Mutations in a minibinder against an SRPBCC domain-containing protein

The target was an SRPBCC domain-containing protein from Nocardioidaceae, possibly a single domain of it.

Target sequence: MAEFRTTFPVAADAATVWRVLVDLPRWSEWNTAIPTISGEAAVGSTLSMKLAMPRRPSATVKATLTDLEPKVLFRWHGNVAGDWFFAGTREVALDEQPDGSTRVTHVETVTGLFYPVFRLMMGGAIQEHHENFNASLRDRAESVD

Starting binder sequence: QSLLDEIGAQIDLMEKFVEIMKKEKERREEDGDDDDDDEDLNYNYEFMKNMAAFAREDYDELQ

Predicted starting complex, target first:
């Protein structure tokens, strides 16, 4: 499997970061990494997302929202032709700090038969995509004071 | 065999799966059986076609 993990601070409380995350219709206003998303913010719903990757054409992916724990965890899982073939899980975890800020942990895990081809194909673009997600989320959440 | 040869073989296999999906998609279109299961096949095909094409391009640049 391949794992991509980042942790970053946001100068906003977990409730504020959460409101930005679950307001899926507004993602096109701020999310430079996932500029288009459709679907309901409810466990079991199907999300359709346009992923913007540096130096790669955008890709449309489908996933199921598997976890929606208010102010704590937002997670989805998708596959192509079944989990054994090619699958991905993405999660955003929030940890409110004593000073009222939020520490955000953003993880993507890719599995299945062709995960090594995916890792080769993406190179550094996946890290930049994750950094774009992180920065745009932080900027939006800090701007809604 | 090198690790690069093993990645090349995986890309070859991926391309074979893409061709299988393409043929099945064409078969369903010819039969006129256009139900919801066709949407999953089309999604799987388009995703894997694009992934295989970019993987092939990157692999060729390593040669």
């Amino acid at each position: 499997m391949a794992e991509f993990r980042t942790t970053f601070p946001v100068a906003a409380d977990a409730a504020t970061v959460w409101r930005v995350l679950v307001d899926l219709p507004r993602w096109s206003e701020w999310n430079t990494a996932i500029p288009t998303i459709s679907g309901e913010a409810a466990v079991g719903s199907t999300l359709s997302m346009k992923l913007a990757m540096p130096r790669r054409p955008s890709a449309t992916v489908k996933a199921t929202l598997t976890d929606l724990e208010p102010k704590v965890l937002f997670r989805w899982h998708g596959n192509v032709a079944g989990d054994w073939f090619f699958a991905g899980t993405r999660e955003v975890a929030l940890d409110e700090q004593p000073d009222g800020s939020t520490r955000v942990t953003h993880v993507e895990t890719v599995t299945g038969l062709f995960y090594p081809v995916f890792r080769l194909m993406m190179g550094g673009a996946i890290q930049e995509h994750h950094e774009n997600f992180n920065a745009s989320l932080r900027d939006r959440a800090e701007s809604v004071d | 065999q090198s690790l690069l040869d093993e990645i090349g073989a995986q890309i070859d296999l991926m391309e074979k799966f893409v061709e299988i999906m393409k043929k099945e998609k064409e078969r369903r279109e010819e039969d006129g059986d256009d139900d919801d299961d066709d949407e999953d096949l089309n999604y799987n095909y388009e995703f894997m076609k694009n992934m295989a094409a970019f993987a092939r391009e990157d692999y060729d640049e390593l040669q």

All structures and binding effects described here came from computation, not measurement.

1. Modeling suggested that, upon mutations N50W and A55S in helix 2, the binder gained affinity. N50 had made no stable contact, whereas W50 packed against target M53, A59 and M122 and hydrogen-bonded to the target backbone at P57. S55 rested on target M121, which A55 had only grazed. The indole plausibly covered unused nonpolar surface, although the two mutations were not separated. This variant became the running best.

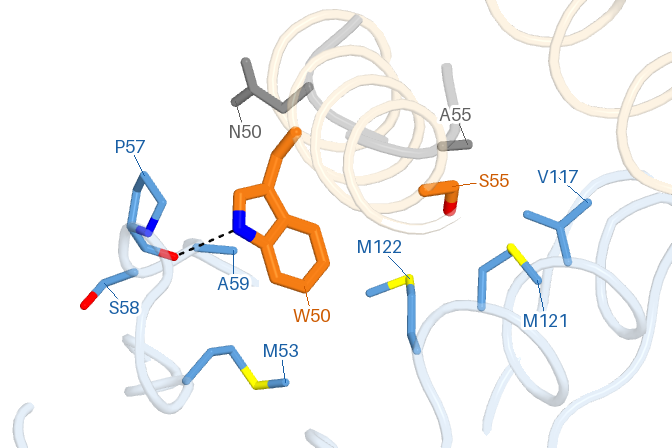
N50W and A55S near target M53, P57, A59, M121 and M122, with old side chains in gray, new ones in orange and target residues in blue. The close-ups each come from a single predicted structure, whose polar contacts are dashed; the discussion ignores those that don't recur across predictions.

2. Following I20L, D36E and M51F, the binder was predicted to bind more strongly. Positions 20 and 36 had no lasting target contact before or after. In helix 2, F51 kept the methionine's contacts with target F86, V117, F118 and M122 and added F114. A rigid ring among these phenylalanines was the likeliest source of the gain. All three mutations were carried forward.

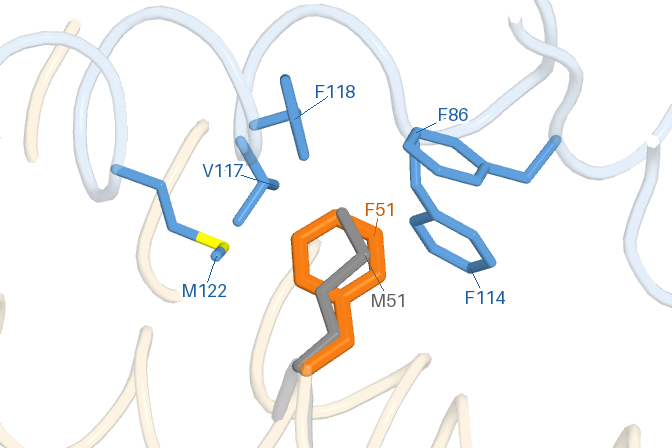
M51F among target F86, F114, V117, F118 and M122.

3. Introduced into the running best, L3Y, D31N and F54P produced a large predicted loss in binding. Y3 lay on target L120 as L3 had, and position 31 stayed off the interface. F54 had packed against target M53, R56, M122 and A125, but proline reached only R56, and binder E57 lost its salt bridge to that arginine. Proline probably both removed packing and distorted helix 2. The variant was discarded.

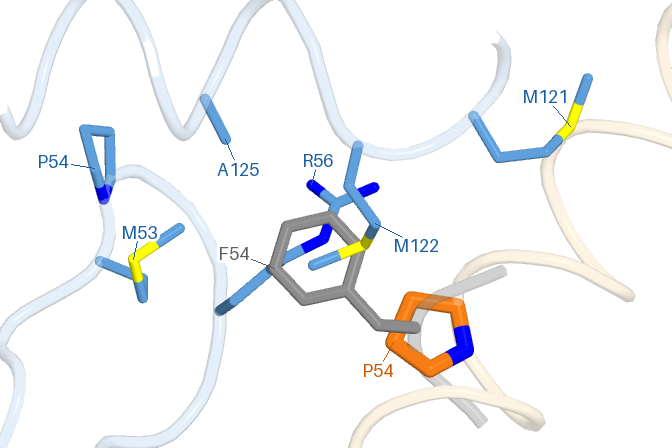
F54P with target M53, R56, M122 and A125.

4. F17G and Y43L were evaluated together. The verdict was a large predicted loss, and neither was kept. In helix 1, glycine gave up the packing of F17 on target F85 and F114. In helix 2, L43 still touched target K62 but lost the tyrosine's hydrogen bond to its backbone and the contacts with V61 and V80. Binder N44 also came away from target A81. Either lost ring could have been responsible.

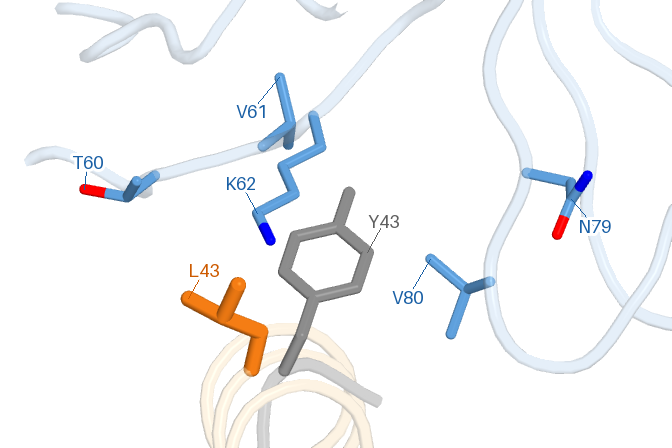
Y43L beside target V61, K62 and V80.

5. In silico, F17L and L62F lowered affinity, so the running best stood. L17 still met target F85 and F114, but binder M21 lost F85 and binder Q10 lost its hydrogen bond to the target backbone at L113. Position 62 merely lost a glancing contact with target M121. The smaller leucine may have seated helix 1 less well than phenylalanine.

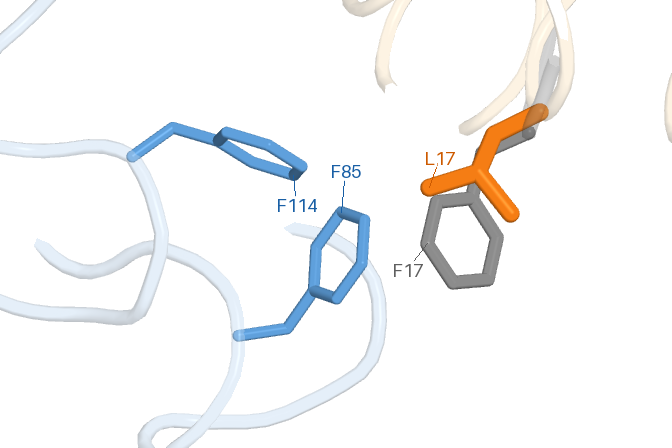
F17L against target F85 and F114.

6. Modeling suggested that, upon F54V and E57R, the binder roughly retained its affinity. V54 kept target R56 and M122 but not M53 or A125. R57 exchanged the glutamate's salt bridge with target R56 for a backbone hydrogen bond to target R55, while placing like charges close together. The new bond may have offset these costs. The running best was unchanged.

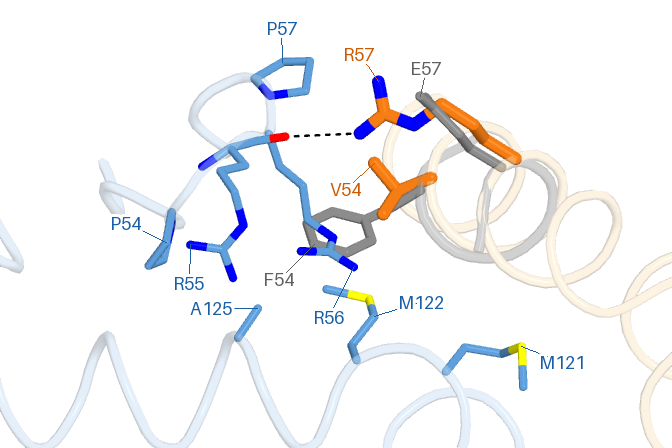
F54V and E57R near target R55, R56, P57 and M122.

7. Following M14E and F51Y, the binder was predicted to bind far more weakly, and both were dropped. E14 kept target F114 but lost V117, putting a charge on nonpolar surface. Y51 hydrogen-bonded to the target backbone at F114 and F118 and still packed on F86 and F118, but no longer on F114, V117 or M122. The new bonds apparently did not repay the hydrophobic packing lost at the two positions.

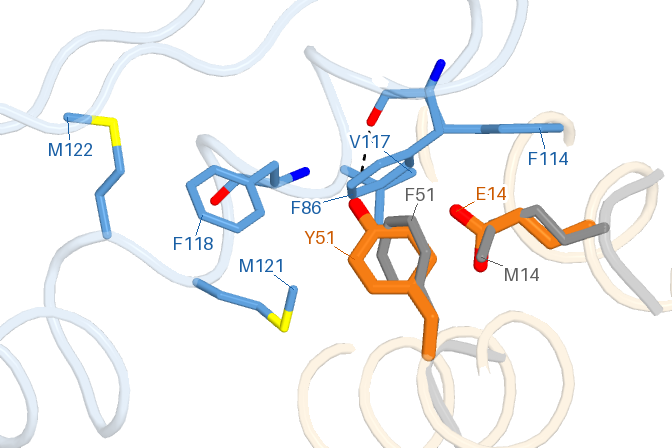
F51Y and M14E with target F86, F114, V117, F118 and M122.

8. Introduced into the running best, Q10M, S55Y and D58Y produced a large predicted loss, and the variant could not be placed reliably on the target. Q10 had hydrogen-bonded to the target backbone at L113, S55 had lain against target M121, and D58 had formed a salt bridge with target R56. Crowding by the tyrosines or loss of that bridge were possible causes, but no new contacts could be assessed. Nothing was retained.

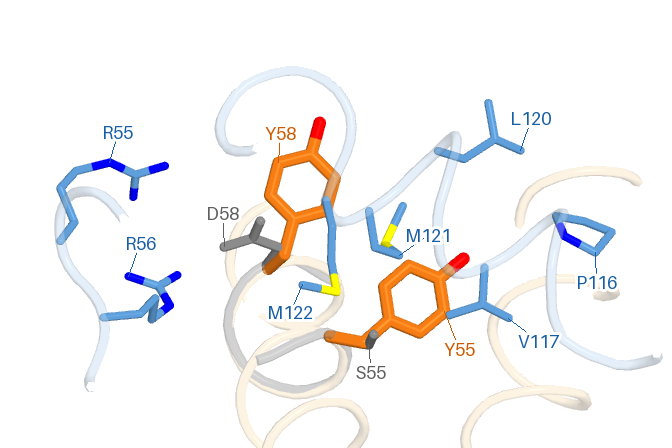
S55Y and D58Y near target R56 and M121, with the variant superimposed on the earlier design's pose.

9. M14Y and N44I were tested as a pair and judged a large predicted loss. Y14 kept the methionine's partners, target F114 and V117. I44 still packed on target V80 and A81, but its side chain could not replace the asparagine's hydrogen bond to the A81 backbone. Binder L3 and I7 also lost contacts, suggesting that the bulkier Y14 displaced the start of helix 1. Neither was adopted.

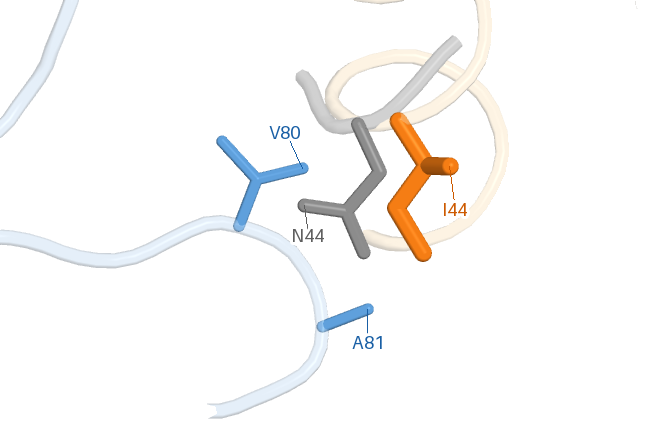
N44I beside target V80 and A81.

10. In silico, I7F and F51I sharply lowered affinity and were set aside. In helix 1, F7 held target P116 and L120 but lost V117 and M121. I51 touched only target M121, abandoning the cluster around F86, F114 and F118. The short, branched isoleucine probably could not fill the space that the ring had occupied.

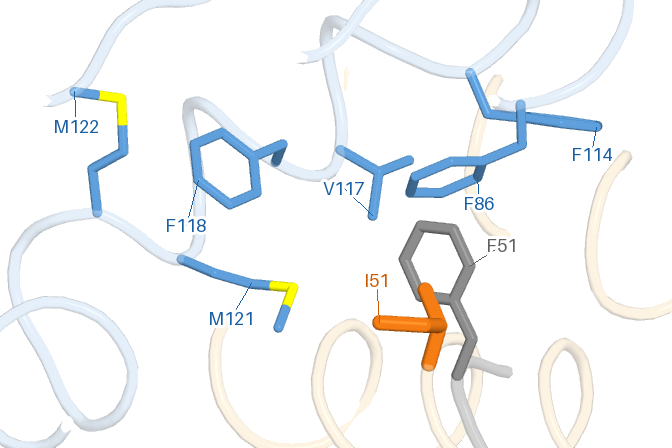
F51I with target F86, F114, F118, M121 and M122.

11. Modeling suggested that, upon F54Y and E57R, the binder gained affinity. Y54 packed on target R56 and P57, leaving M53, M122 and A125, and binder W50 also reached R56. R57 again traded the salt bridge for a hydrogen bond to the target backbone at R55. Variant 6 differed only at position 54, so tyrosine was favored over valine there, perhaps because its ring suited the arginine and proline. The contacts did not clearly explain its advantage over the F54 design. This variant became the running best.

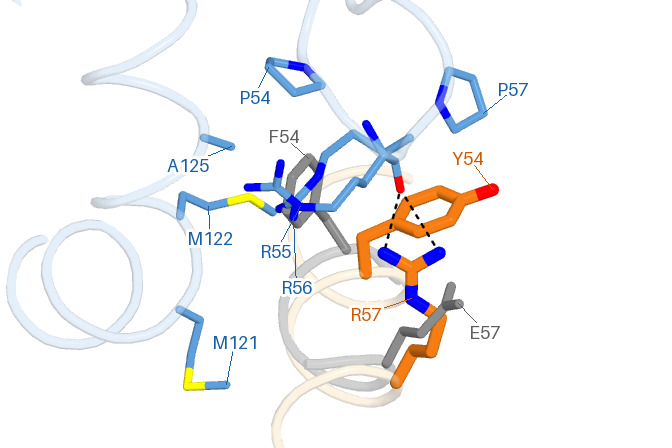
F54Y and E57R near target R55, R56 and P57.

12. Following F47Q, F51S and Y54A, the binder was expected to bind far more weakly, and no dependable complex emerged. F47 had covered target V61, V80 and F86, next to the sites occupied by F51 and Y54. Removing three rings from one face of helix 2 presumably left too little hydrophobic surface to hold it in place. The running best stood.

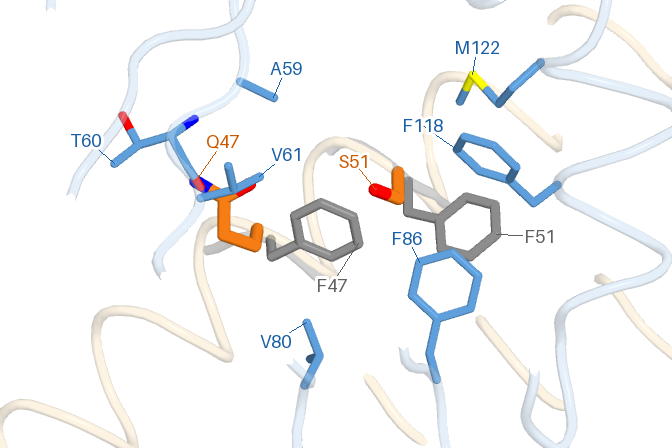
F51S and F47Q near target V61, V80, F86 and F118, with the variant overlaid on the earlier design's pose.

13. Introduced into the running best, I11Q, Y54W and S55L produced a large predicted loss and left the binding mode uncertain. I11 had packed on target V117 and M121, Y54 on R56 and P57, and S55 on M121. A polar group at 11 or extra bulk at 54 and 55 might have been responsible. The variant was not kept.

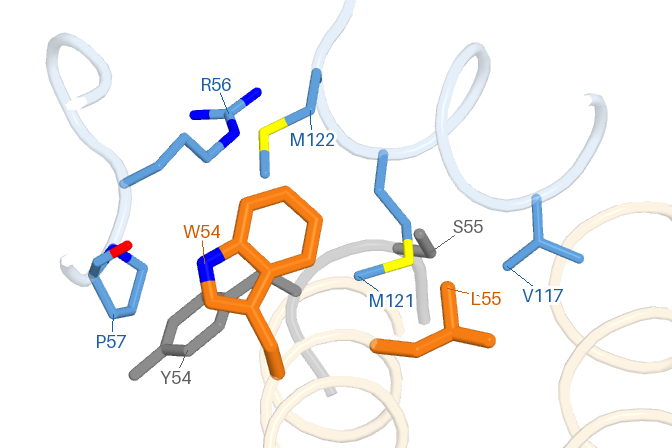
Y54W and S55L near target R56, P57 and M121.

14. L3H, Q10I and I11L, all in helix 1, were assessed together. The predicted verdict was about neutral. H3 lost target L120, and L11 lost M121 and only brushed V117. I10 gave up the hydrogen bond to target L113 but added P116 to its packing on F114 and V117. These changes may have balanced, or each may have mattered little. The running best was retained.

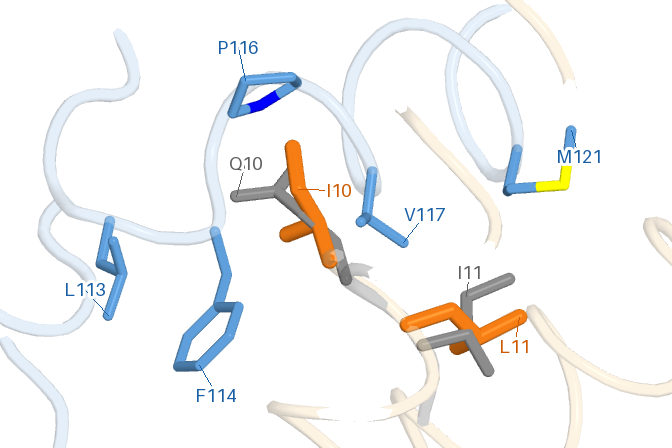
Q10I and I11L with target L113, F114, P116, V117 and M121.

15. In silico, Y43F and F51I greatly lowered affinity, and both were discarded. F43 stayed on target V61 and K62 but lost V80 and, lacking the hydroxyl, the hydrogen bond to the K62 backbone. Binder N44 lost its bond to target A81, as in variant 4. I51 reached only target F86 and F118. Because F51I had also accompanied a large predicted loss in variant 10, the hydroxyl's share remained uncertain.

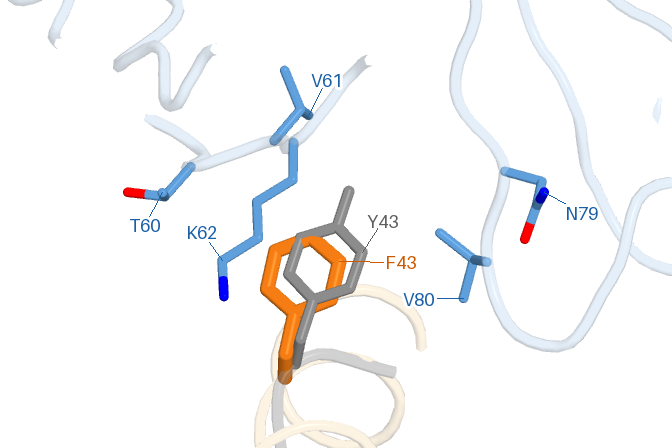
Y43F beside target V61, K62 and V80.

16. Modeling suggested that, upon Q10L and N44D, the binder kept about the same affinity. Like I10, L10 replaced the hydrogen bond to target L113 with packing on P116, implying that this bond was dispensable. D44 preserved both the packing on target V80 and A81 and the backbone hydrogen bond that I44 had lacked. The running best did not change.

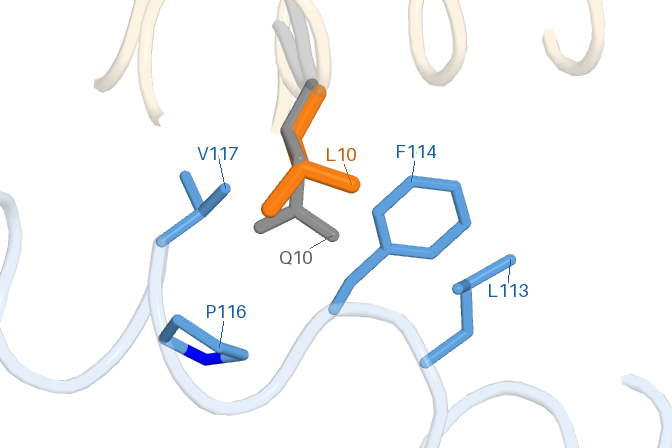
Q10L with target L113, F114, P116 and V117.

17. Following F17A and Y54Q, the binder was predicted to bind more weakly. A17 lost target F114 and scarcely reached F85. Q54 hydrogen-bonded to target R56 and touched M122 but left P57, while binder W50 lost R56 and binder R57 lost its bond to target R55. The new hydrogen bond seemingly did not compensate for two missing rings, and the variant was dropped.

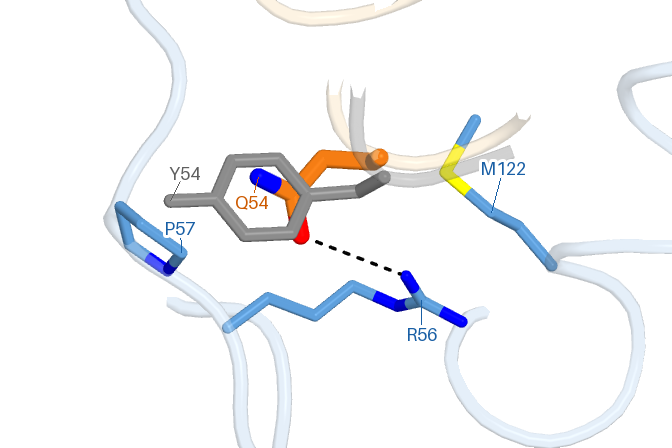
Y54Q near target R56, P57 and M122.

18. Introduced into the running best, Y43D, F47I and Y59S produced a large predicted loss and were not retained. D43 formed a salt bridge with target K62 but lost the tyrosine's packing and backbone hydrogen bond, and binder N44 again left target A81. I47 kept target V61 and V80 but not F86, and S59 lost only a marginal contact with target M121. An exposed ion pair was probably a poor substitute for aromatic packing.

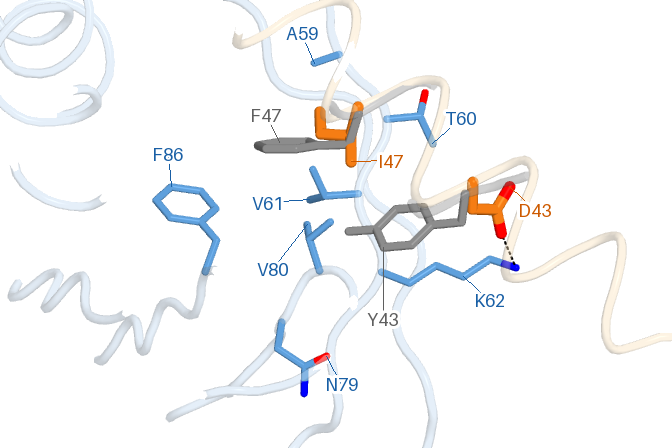
F47I and Y43D with target V61, K62, V80 and F86.

Variant 11 was the best design overall and was predicted to bind far better than the start, with a confidently modeled interface. It carried I20L, D36E, N50W, M51F, F54Y, A55S and E57R.

Final binder sequence: QSLLDEIGAQIDLMEKFVELMKKEKERREEDGDDDEDDEDLNYNYEFMKWFAAYSRRDYDELQ

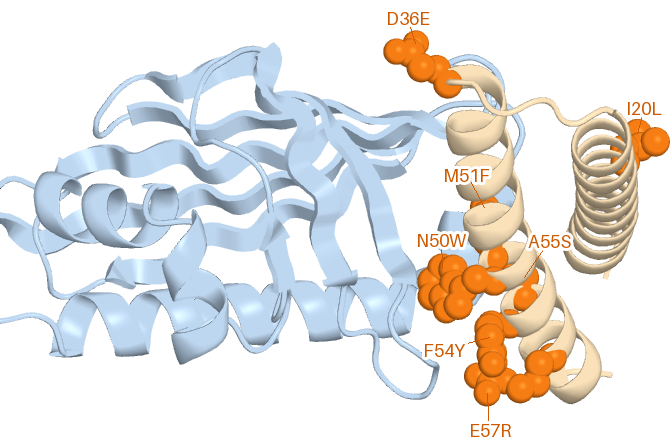
The final complex, with the target in pale blue, the binder in pale orange and side chains differing from the start as orange spheres.

Although mutations were always tested in groups, the predictions favored a mainly hydrophobic interface led by aromatic residues on helix 2. These were F51 among target F86, F114 and F118, F47 over target V61, V80 and F86, W50 against target M53 and M122, and Y54 on target R56 and P57. They also favored Y43 and either asparagine or aspartate at 44, hydrogen-bonded to the target backbone at K62 and A81. A small residue at 55 and the D58 salt bridge to target R56 were present in the best design, whereas a salt bridge from 57 was unnecessary.

On helix 1, the predictions favored F17 against target F85 and F114, and aliphatic side chains at 7, 11 and 14 around target V117. Position 10 accepted glutamine, isoleucine or leucine. Changes to avoid, judging from the predicted losses, were shrinking the rings at 17, 43, 47 or 51, adding polarity at 51 or charge at 14, adding bulk at 7, 14 or 55, and placing proline within helix 2.